Side-chain replacements in a minibinder against a methyl-accepting chemotaxis protein

Target, from a Comamonadaceae methyl-accepting chemotaxis protein: MSQDKQDPTTAQAVEALERTIDQAKAVAAEIRQAADNLAVVNTVLEEALPEHVQVGEVAQALDQSGQVEAQINRSAEVLDALETAQSELEKKAAQY

Starting binder, 63 residues: GYFAKEIAELSRILEILGPALEGEDREEVIEQFREMMRRLSDADEVYDELRRESRALRRRLGL

Modelled complex:
Amino acid sequence: MSQDKQDPTTAQAVEALERTIDQAKAVAAEIRQAADNLAVVNTVLEEALPEHVQVGEVAQALDQSGQVEAQINRSAEVLDALETAQSELEKKAAQY
Amino acid sequence: GYFAKEIAELSRILEILGPALEGEDREEVIEQFREMMRRLSDADEVYDELRRESRALRRRLGL
């Protein structure tokens, strides 16, 4: 078993990282769900607000809500890259 | 965190749009925004831990 080649402290660190990578993958799915929900909410907002109210800071807030959806998706892509890098670290550490 | 900007923007957006909404739509939008902010906050905690554990392992390996 590959853990027989590691000191106990390194093995504990590998196991902790492995569990946290698994948690991060589950959370990534929740983040994508949140972005999808925001897209639906933005549609509801545009239909629910009277046209005469959609001016000034209200119009700006509606536009920003659409921009936040895009920001969440871009941030999630960065976090996917982070997960990949940490998975590679976990695999490298298991070889020691 | 990773989503601190998005969480702050969602909170600000809700402060502006909440009073402009009426009835059941207002309550639904508030709940959906709060849920989104909570999910992003939870994500920040997990990714902060991921970063910390990765740093600790790199130190043990001399990387």
């Amino acid at each position: 078993m590959s853990q027989d080649k590691q000191d106990p402290t390194t093995a504990q660190a590998v196991e902790a990282l492995e569990r946290t990578i698994d948690q991060a993958k589950a959370v990534a799915a929740e983040i994508r769900q949140a972005a999808d929900n925001l897209a639906v909410v933005n549609t509801v907002l545009e239909e629910a607000l009277p046209e005469h109210v959609q001016v000034g800071e209200v119009a700006q807030a509606l536009d920003q809500s659409g921009q936040v959806e895009a920001q969440i998706n871009r941030s999630a892509e960065v976090l996917d890259a982070l997960e990949t890098a940490q998975s590679e670290l976990e695999k490298k550490a298991a070889q020691y | 965190g990773y989503f601190a900007k998005e969480i702050a923007e969602l909170s600000r957006i809700l402060e502006i749009l909440g009073p402009a909404l009426e009835g059941e739509d207002r309550e639904e939008v508030i709940e959906q925004f709060r849920e989104m902010m909570r999910r992003l906050s939870d994500a920040d905690e997990v990714y902060d831990e991921l970063r910390r554990e990765s740093r600790a392992l790199r130190r043990r390996l001399g990387l």

The site is a long, mostly helical surface rich in aliphatic side chains. The binder's first helix lies along target E57 to L79, and the loop after it meets target L45 to L49. Its second helix runs from target L45 back to T9, also reaching target L79 to Y96. All structures and binding effects described here are computed, not measured. Each candidate is compared with the parent, the best design up to that point.

The predicted outcome of E9L+E53W+L61Y is a less stable complex. Binder W53 spreads over target P8, A13, A16 and L17 but gives up the glutamate's hydrogen bond to target T20. Binder Y61 keeps target Y96 and loses A93, while position 9 stays on target V68. The added nonpolar contact may not repay these losses.

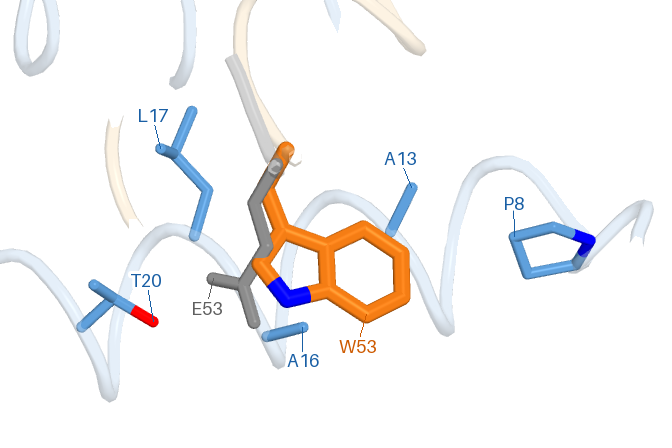
E53W beside target P8, A13, A16, L17 and T20, with the old side chain gray, the new one orange and target residues blue. Each close-up shows one of several predicted models, with close polar atoms joined by dashes; only those that persist from model to model count as bonds in the text.

The computed affinity with V46S+S54F+R60L trails that of the parent by a wide margin. Binder V46 rests against target Q23, A24 and V27, whereas serine only grazes V27. Binder F54 trades a hydrogen bond with target Q86 for contact with T20 and L82, and binder L60 lies against target T9, Q12 and A13. Lost packing and lost hydrogen bonding are both plausible costs.

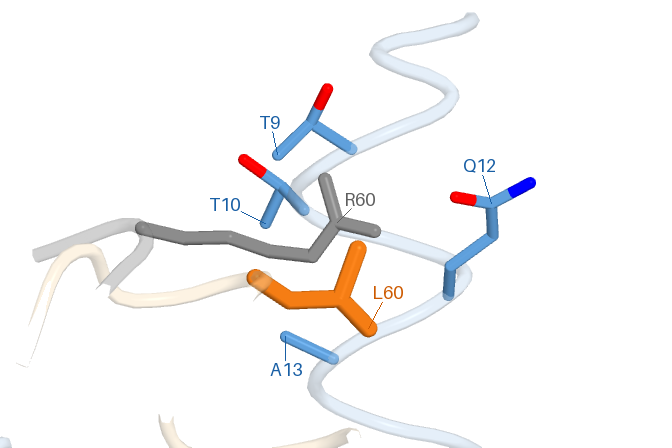
R60L with target T9, T10, Q12 and A13.

If F33Q+A43F+R58I were made, binding would be expected to suffer greatly. Binder F33 covers a hydrophobic patch of target L38, V41 and L45, which the polar glutamine all but leaves. Binder I58 keeps target L89 but cannot hydrogen bond to Q86. Binder F43 extends from target I31 to V27 and L79, apparently without making up the difference.

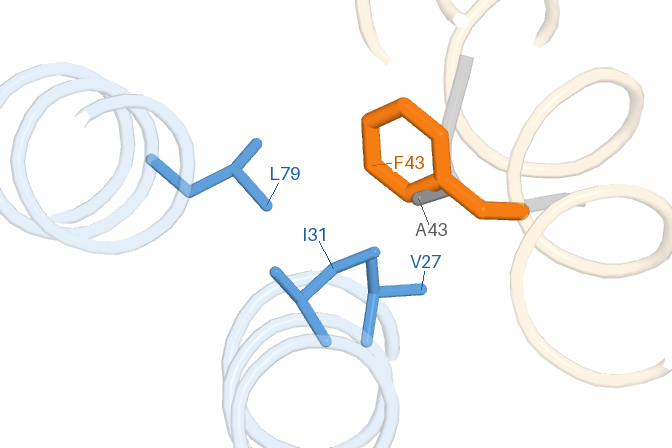
A43F with target V27, I31 and L79.

If the binder takes on R12D+S54T+L61A, its modelled engagement is severely impaired. Position 12 has no steady target contact in either form, and binder T54 retains the hydrogen bond to target Q86. The clearest local loss is at position 61, where alanine hardly reaches target A93 and Y96. The distant bond from binder E6 to target S75 also disappears.

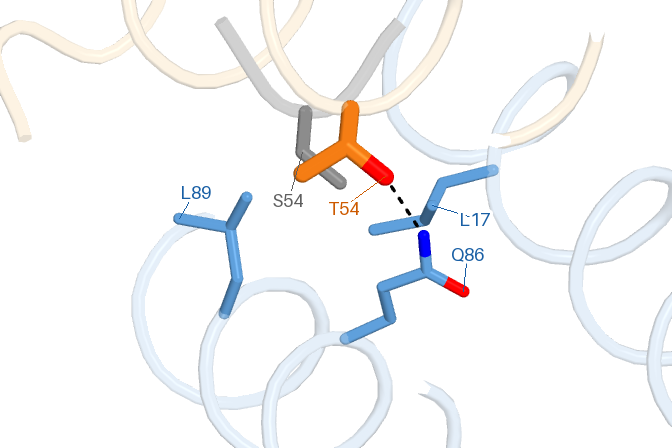
S54T with target L17, Q86 and L89.

L21V+L50F is predicted to destabilize the complex substantially. In the binder's loop, the shorter valine loses most of the leucine's contact with target L45, A48 and L49. Binder F50 keeps target T20, I21, L82 and Q86 and adds L17. The contacts point toward the loop as the cause, although a poor fit of the ring cannot be excluded.

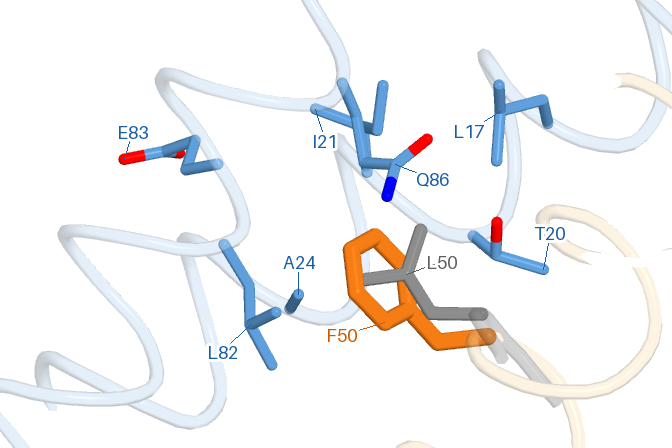
L50F among target L17, T20, I21, L82 and Q86.

The affinity predicted for E6T+A43M falls below the parent's. Binder E6 lies against target Q71 and I72 and hydrogen bonds to S75, while threonine makes only glancing contacts. Binder M43 reaches beyond target I31 to V27, A28 and L79. As with phenylalanine, broader contact at position 43 does not translate into a better candidate.

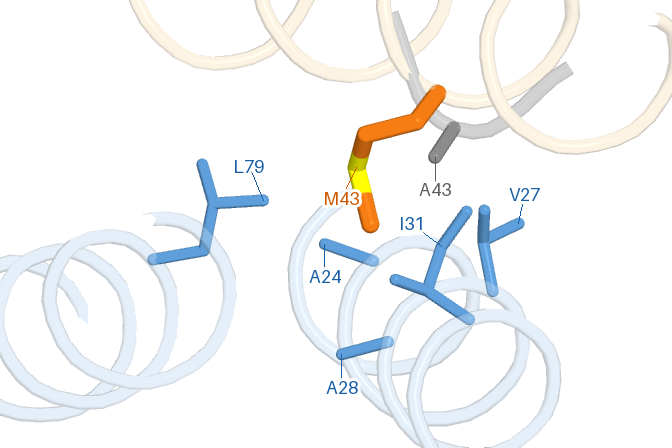
A43M with target A24, V27, A28, I31 and L79.

Were Q32L+L50Q+R58H introduced, predicted binding would be badly compromised. Binder Q50 leaves the cluster of target T20, I21, L82 and Q86 for Q23, suggesting that an amide is a poor substitute for a leucine bridging two target segments. Binder L32 loosens from target V41, and binder H58 hydrogen bonds to target Q86 and E90 but loses L89.

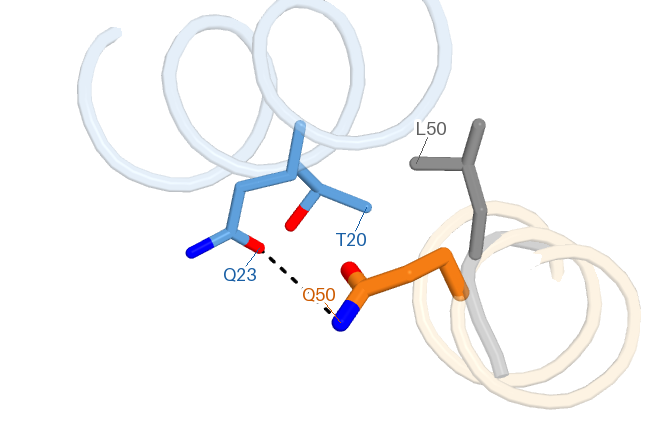
L50Q with target T20 and Q23, the old binder superimposed on the new pose.

With M36I+D42E+Y47W, the binder's engagement is expected to be enhanced. Binder W47 gives up the tyrosine's hydrogen bond to the backbone of target A24, but keeps contact with A24 and L79 and adds L82 and E83. Binder I36 holds target A34 and L38 and adds N37, while position 42 makes no steady contact. The larger indole may cover this leucine-bearing surface better, though its effect is not isolated. This candidate becomes the parent.

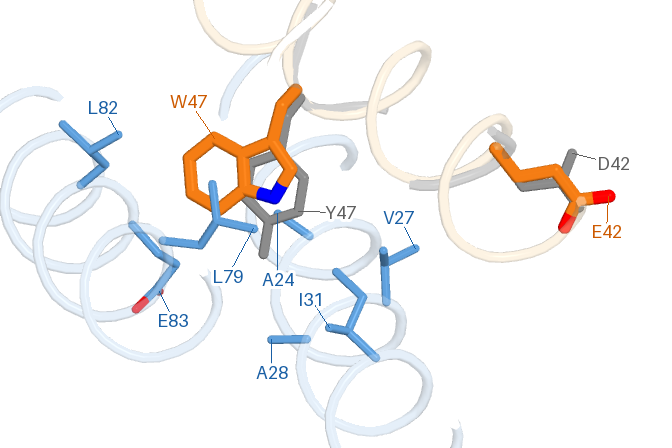
Y47W and D42E with target A24, V27, I31, L79, L82 and E83.

The computed outcome of Y2P+E6S is a more stable complex. Binder Y2 lies on target S75, V78 and L79, whereas P2 forms a backbone hydrogen bond to S75. Binder S6 only brushes target V68, Q71 and I72. Elsewhere, binder F3 exchanges target L79 for A76, and binder L40 gains target I31. Smaller side chains may let the start of the helix settle differently. Both replacements are carried forward.

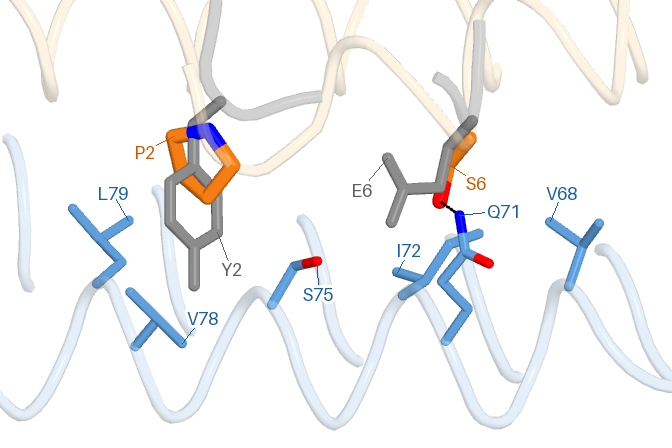
E6S and Y2P with target V68, Q71, I72, S75, V78 and L79.

The modelled affinity of S6E+E49R+L61A trails the parent's. The restored binder E6 contacts target V68 and Q71, and binder R49 adds a hydrogen bond to target Q23. However, binder P2 loses its bond to target S75, and alanine at position 61 again surrenders the packing against target A93 and Y96. Both candidates carrying L61A fare poorly, consistent with a need for leucine's reach.

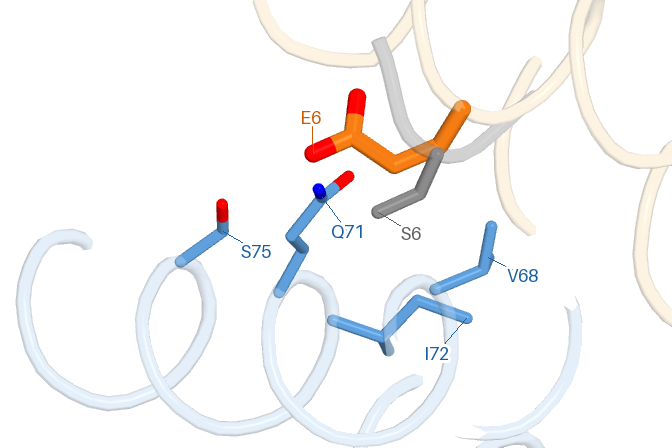
S6E with target V68, Q71, I72 and S75.

If E9P+D25L+E49R were made, binding would be expected to improve. Binder R49 stays on target T20, and its long side chain again hydrogen bonds to Q23. Binder P9 has only slight contact with target V68, as does binder L25 with target V44 and A48. Packing shifts elsewhere: binder F3, I13 and V46 regain target L79, A61 and V27, respectively, while binder L17 and F33 lose target L45. The new bond may help, but these mixed changes identify no single cause. This candidate is the new parent.

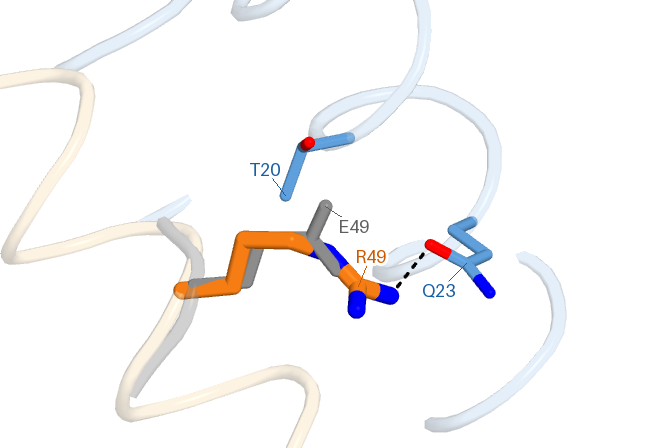
E49R with target T20 and Q23.

If the binder adopts A20W+I36M+R58T, its predicted engagement is impaired. Binder W20 settles on target V53 and V58, and binder M36 adds target A35 and I72. The short T58, however, loses the hydrogen bond to target Q86 and most contact with L89. That loss, together with the vanished bond from binder P2 to target S75, may outweigh the extra packing.

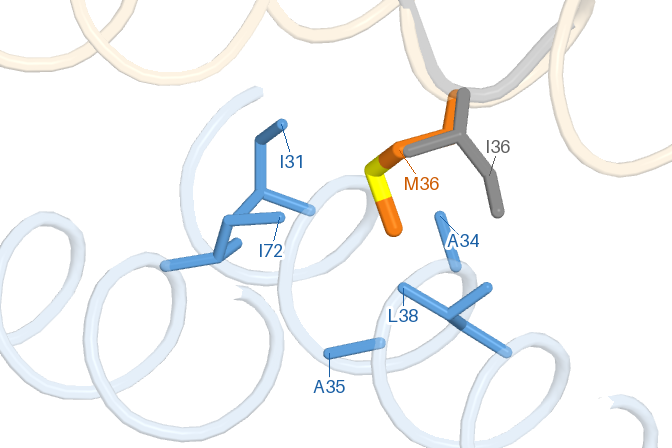
I36M with target I31, A34, A35, L38 and I72.

L21R+L63I strongly destabilizes the modelled complex. Binder L21 sits against target L45 and L49, a nonpolar pair offering little to a charged group, and arginine finds no steady contact. At the binder's C terminus, I63 only skims target L89 and K92, where leucine rested on K92. The result resembles that of the candidate carrying L21V, supporting a role for the loop leucine.

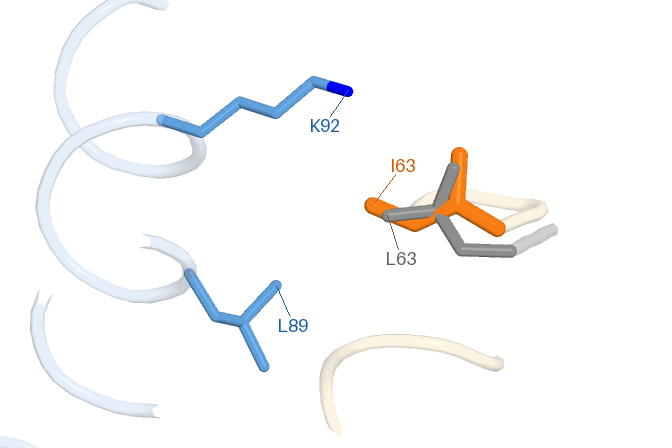
L63I with target L89 and K92.

The expected affinity of P9V+V46H+L63V lies far below the parent's. Binder H46 keeps target V27 but loses Q23 and A24, and nearby binder R49 comes off target T20. Binder V9 restores packing against target V68, and binder V63 moves from target K92 to L89. Since serine also sheds contacts at position 46, a compact nonpolar side chain seems best suited there.

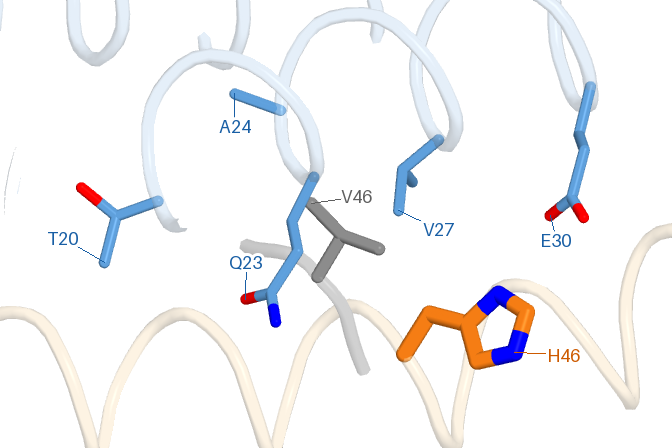
V46H with target T20, Q23, A24, V27 and E30.

Making I13T+L25W would compromise predicted binding. Binder I13 spans target A61, Q64 and S65, but the smaller, more polar threonine retains only A61. Binder W25 makes firmer contact with target V44, which perhaps cannot compensate for thinner packing along the first helix.

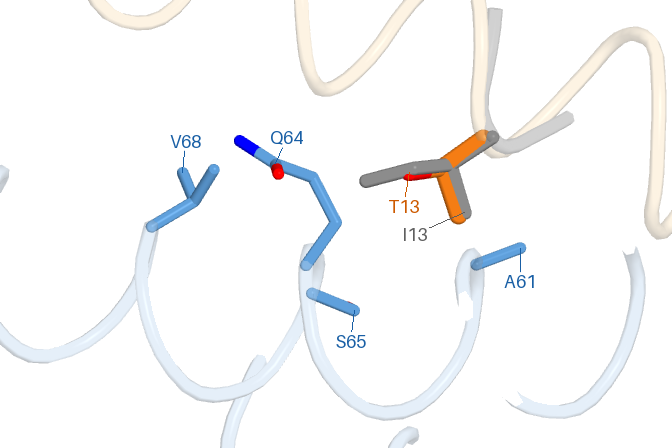
I13T with target A61, Q64, S65 and V68.

If the binder takes on L21P+L50V, its engagement is predicted to be greatly impaired. Proline removes the loop's contact with target L45 and L49. Binder V50 reaches target T20 and L82 but no longer I21, E83 or Q86, and binder R58 loses its hydrogen bond to target Q86. Both new residues are nonpolar, so length and shape appear to matter as well as hydrophobicity.

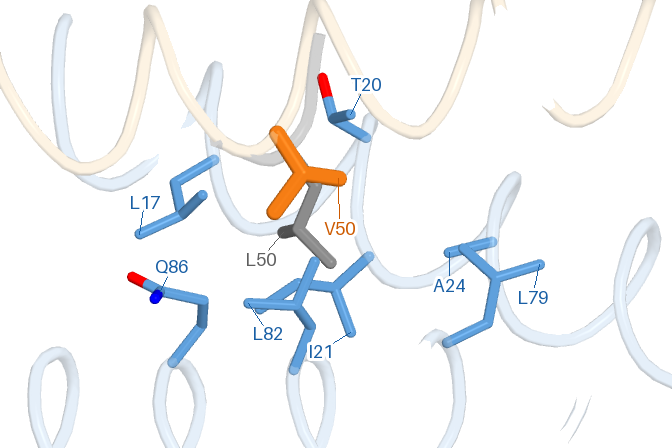
L50V among target T20, I21, L79, L82 and Q86.

The outcome computed for L10F+I13V+E53G is a destabilized complex. Binder F10 keeps target L38 and V68, and binder V13 keeps target A61, Q64 and S65. Glycine at position 53 loses both the contact with target A16 and the hydrogen bond to T20. It also tends to weaken helices, making it a plausible, though unisolated, cause.

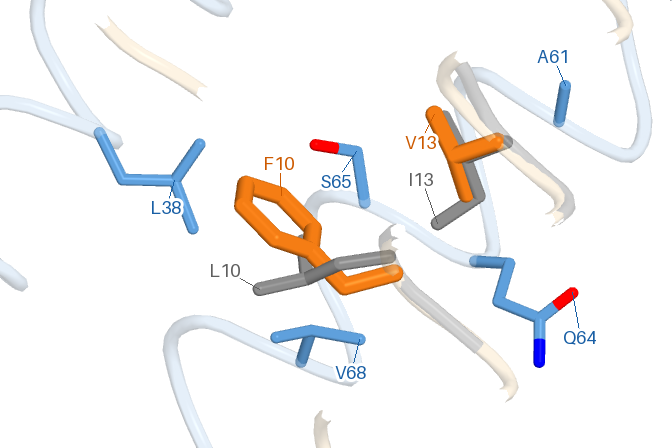
I13V and L10F with target L38, A61, Q64, S65 and V68.

The predicted affinity with P2H+L40N is lower than the parent's. Binder H2 lacks the backbone hydrogen bond to target S75. Binder N40 makes no steady contact where leucine bridged target I31 and I72, as might be expected of a short amide facing two isoleucines. New contacts from binder I7 to target V68 and I72 seem insufficient to compensate.

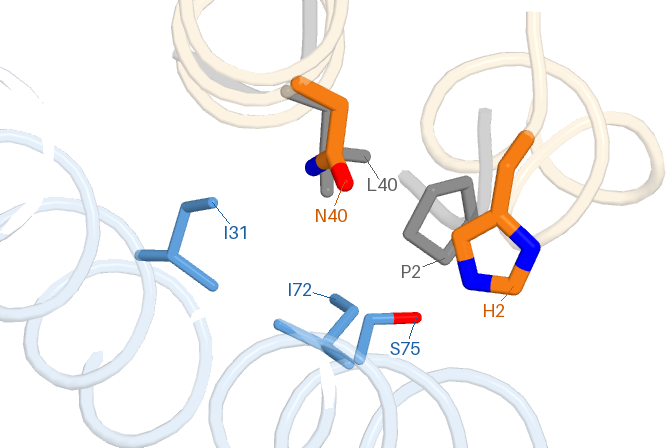
L40N and P2H with target I31, I72 and S75.

If F33Q+L50F were made, modelled binding would weaken. Binder Q33 disengages from target L38 and V41. Binder F50 keeps target I21 and L82 and gains L17, but loses T20, E83 and Q86. Each replacement also occurs in an earlier unfavorable candidate, and their separate contributions remain unresolved.

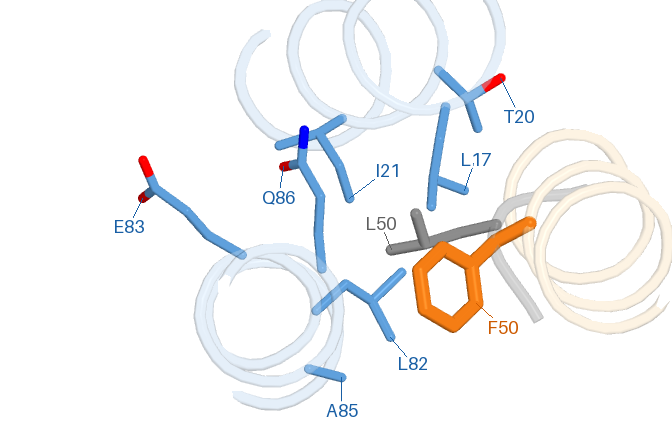
L50F among target L17, T20, I21, L82, E83 and Q86.

The best design overall carries Y2P+E6S+E9P+D25L+M36I+D42E+Y47W+E49R. It is predicted to bind far better than the starting binder, and its interface is modelled with confidence.

Final binder: GPFAKSIAPLSRILEILGPALEGELREEVIEQFREIMRRLSEADEVWDRLRRESRALRRRLGL

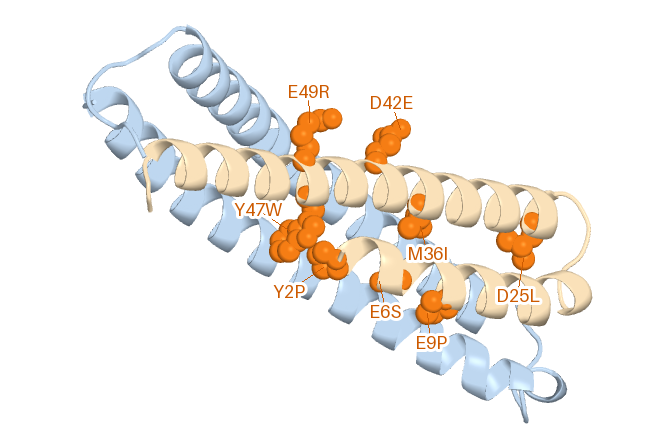
The final complex, with the target pale blue, the binder pale orange and side chains that differ from the start shown as orange spheres.

For this target, the predictions favor a continuous row of well-fitted hydrophobic side chains, although every positional preference is inferred from combined replacements. On the binder's first helix and loop, these are F3 against target I31 and L79, L10 against L38 and V68, I13 against A61 to S65, and a full-length leucine at 21 against L45 and L49. On the second helix, they are F33 against target L38 and V41, I36 against A34 and L38, L40 between I31 and I72, and a compact valine at 46 against A24 and V27. The row continues with a large aromatic at 47 over target L79 and L82, leucine at 50 between I21 and L82, and leucines at 57 and 61 near A93.

The favored designs also keep polar links from the binder's P2 backbone to target S75, from R49 to target Q23, from E53 to target T20, and from S54 and R58 to target Q86. Small residues are accommodated at binder positions 2 and 6. The predictions argue against shortening the binder's leucines at 21, 50 and 61, placing polar residues at 13, 21, 33, 40, 46 or 50, and adding bulk at the expense of existing hydrogen bonds or hydrophobic packing.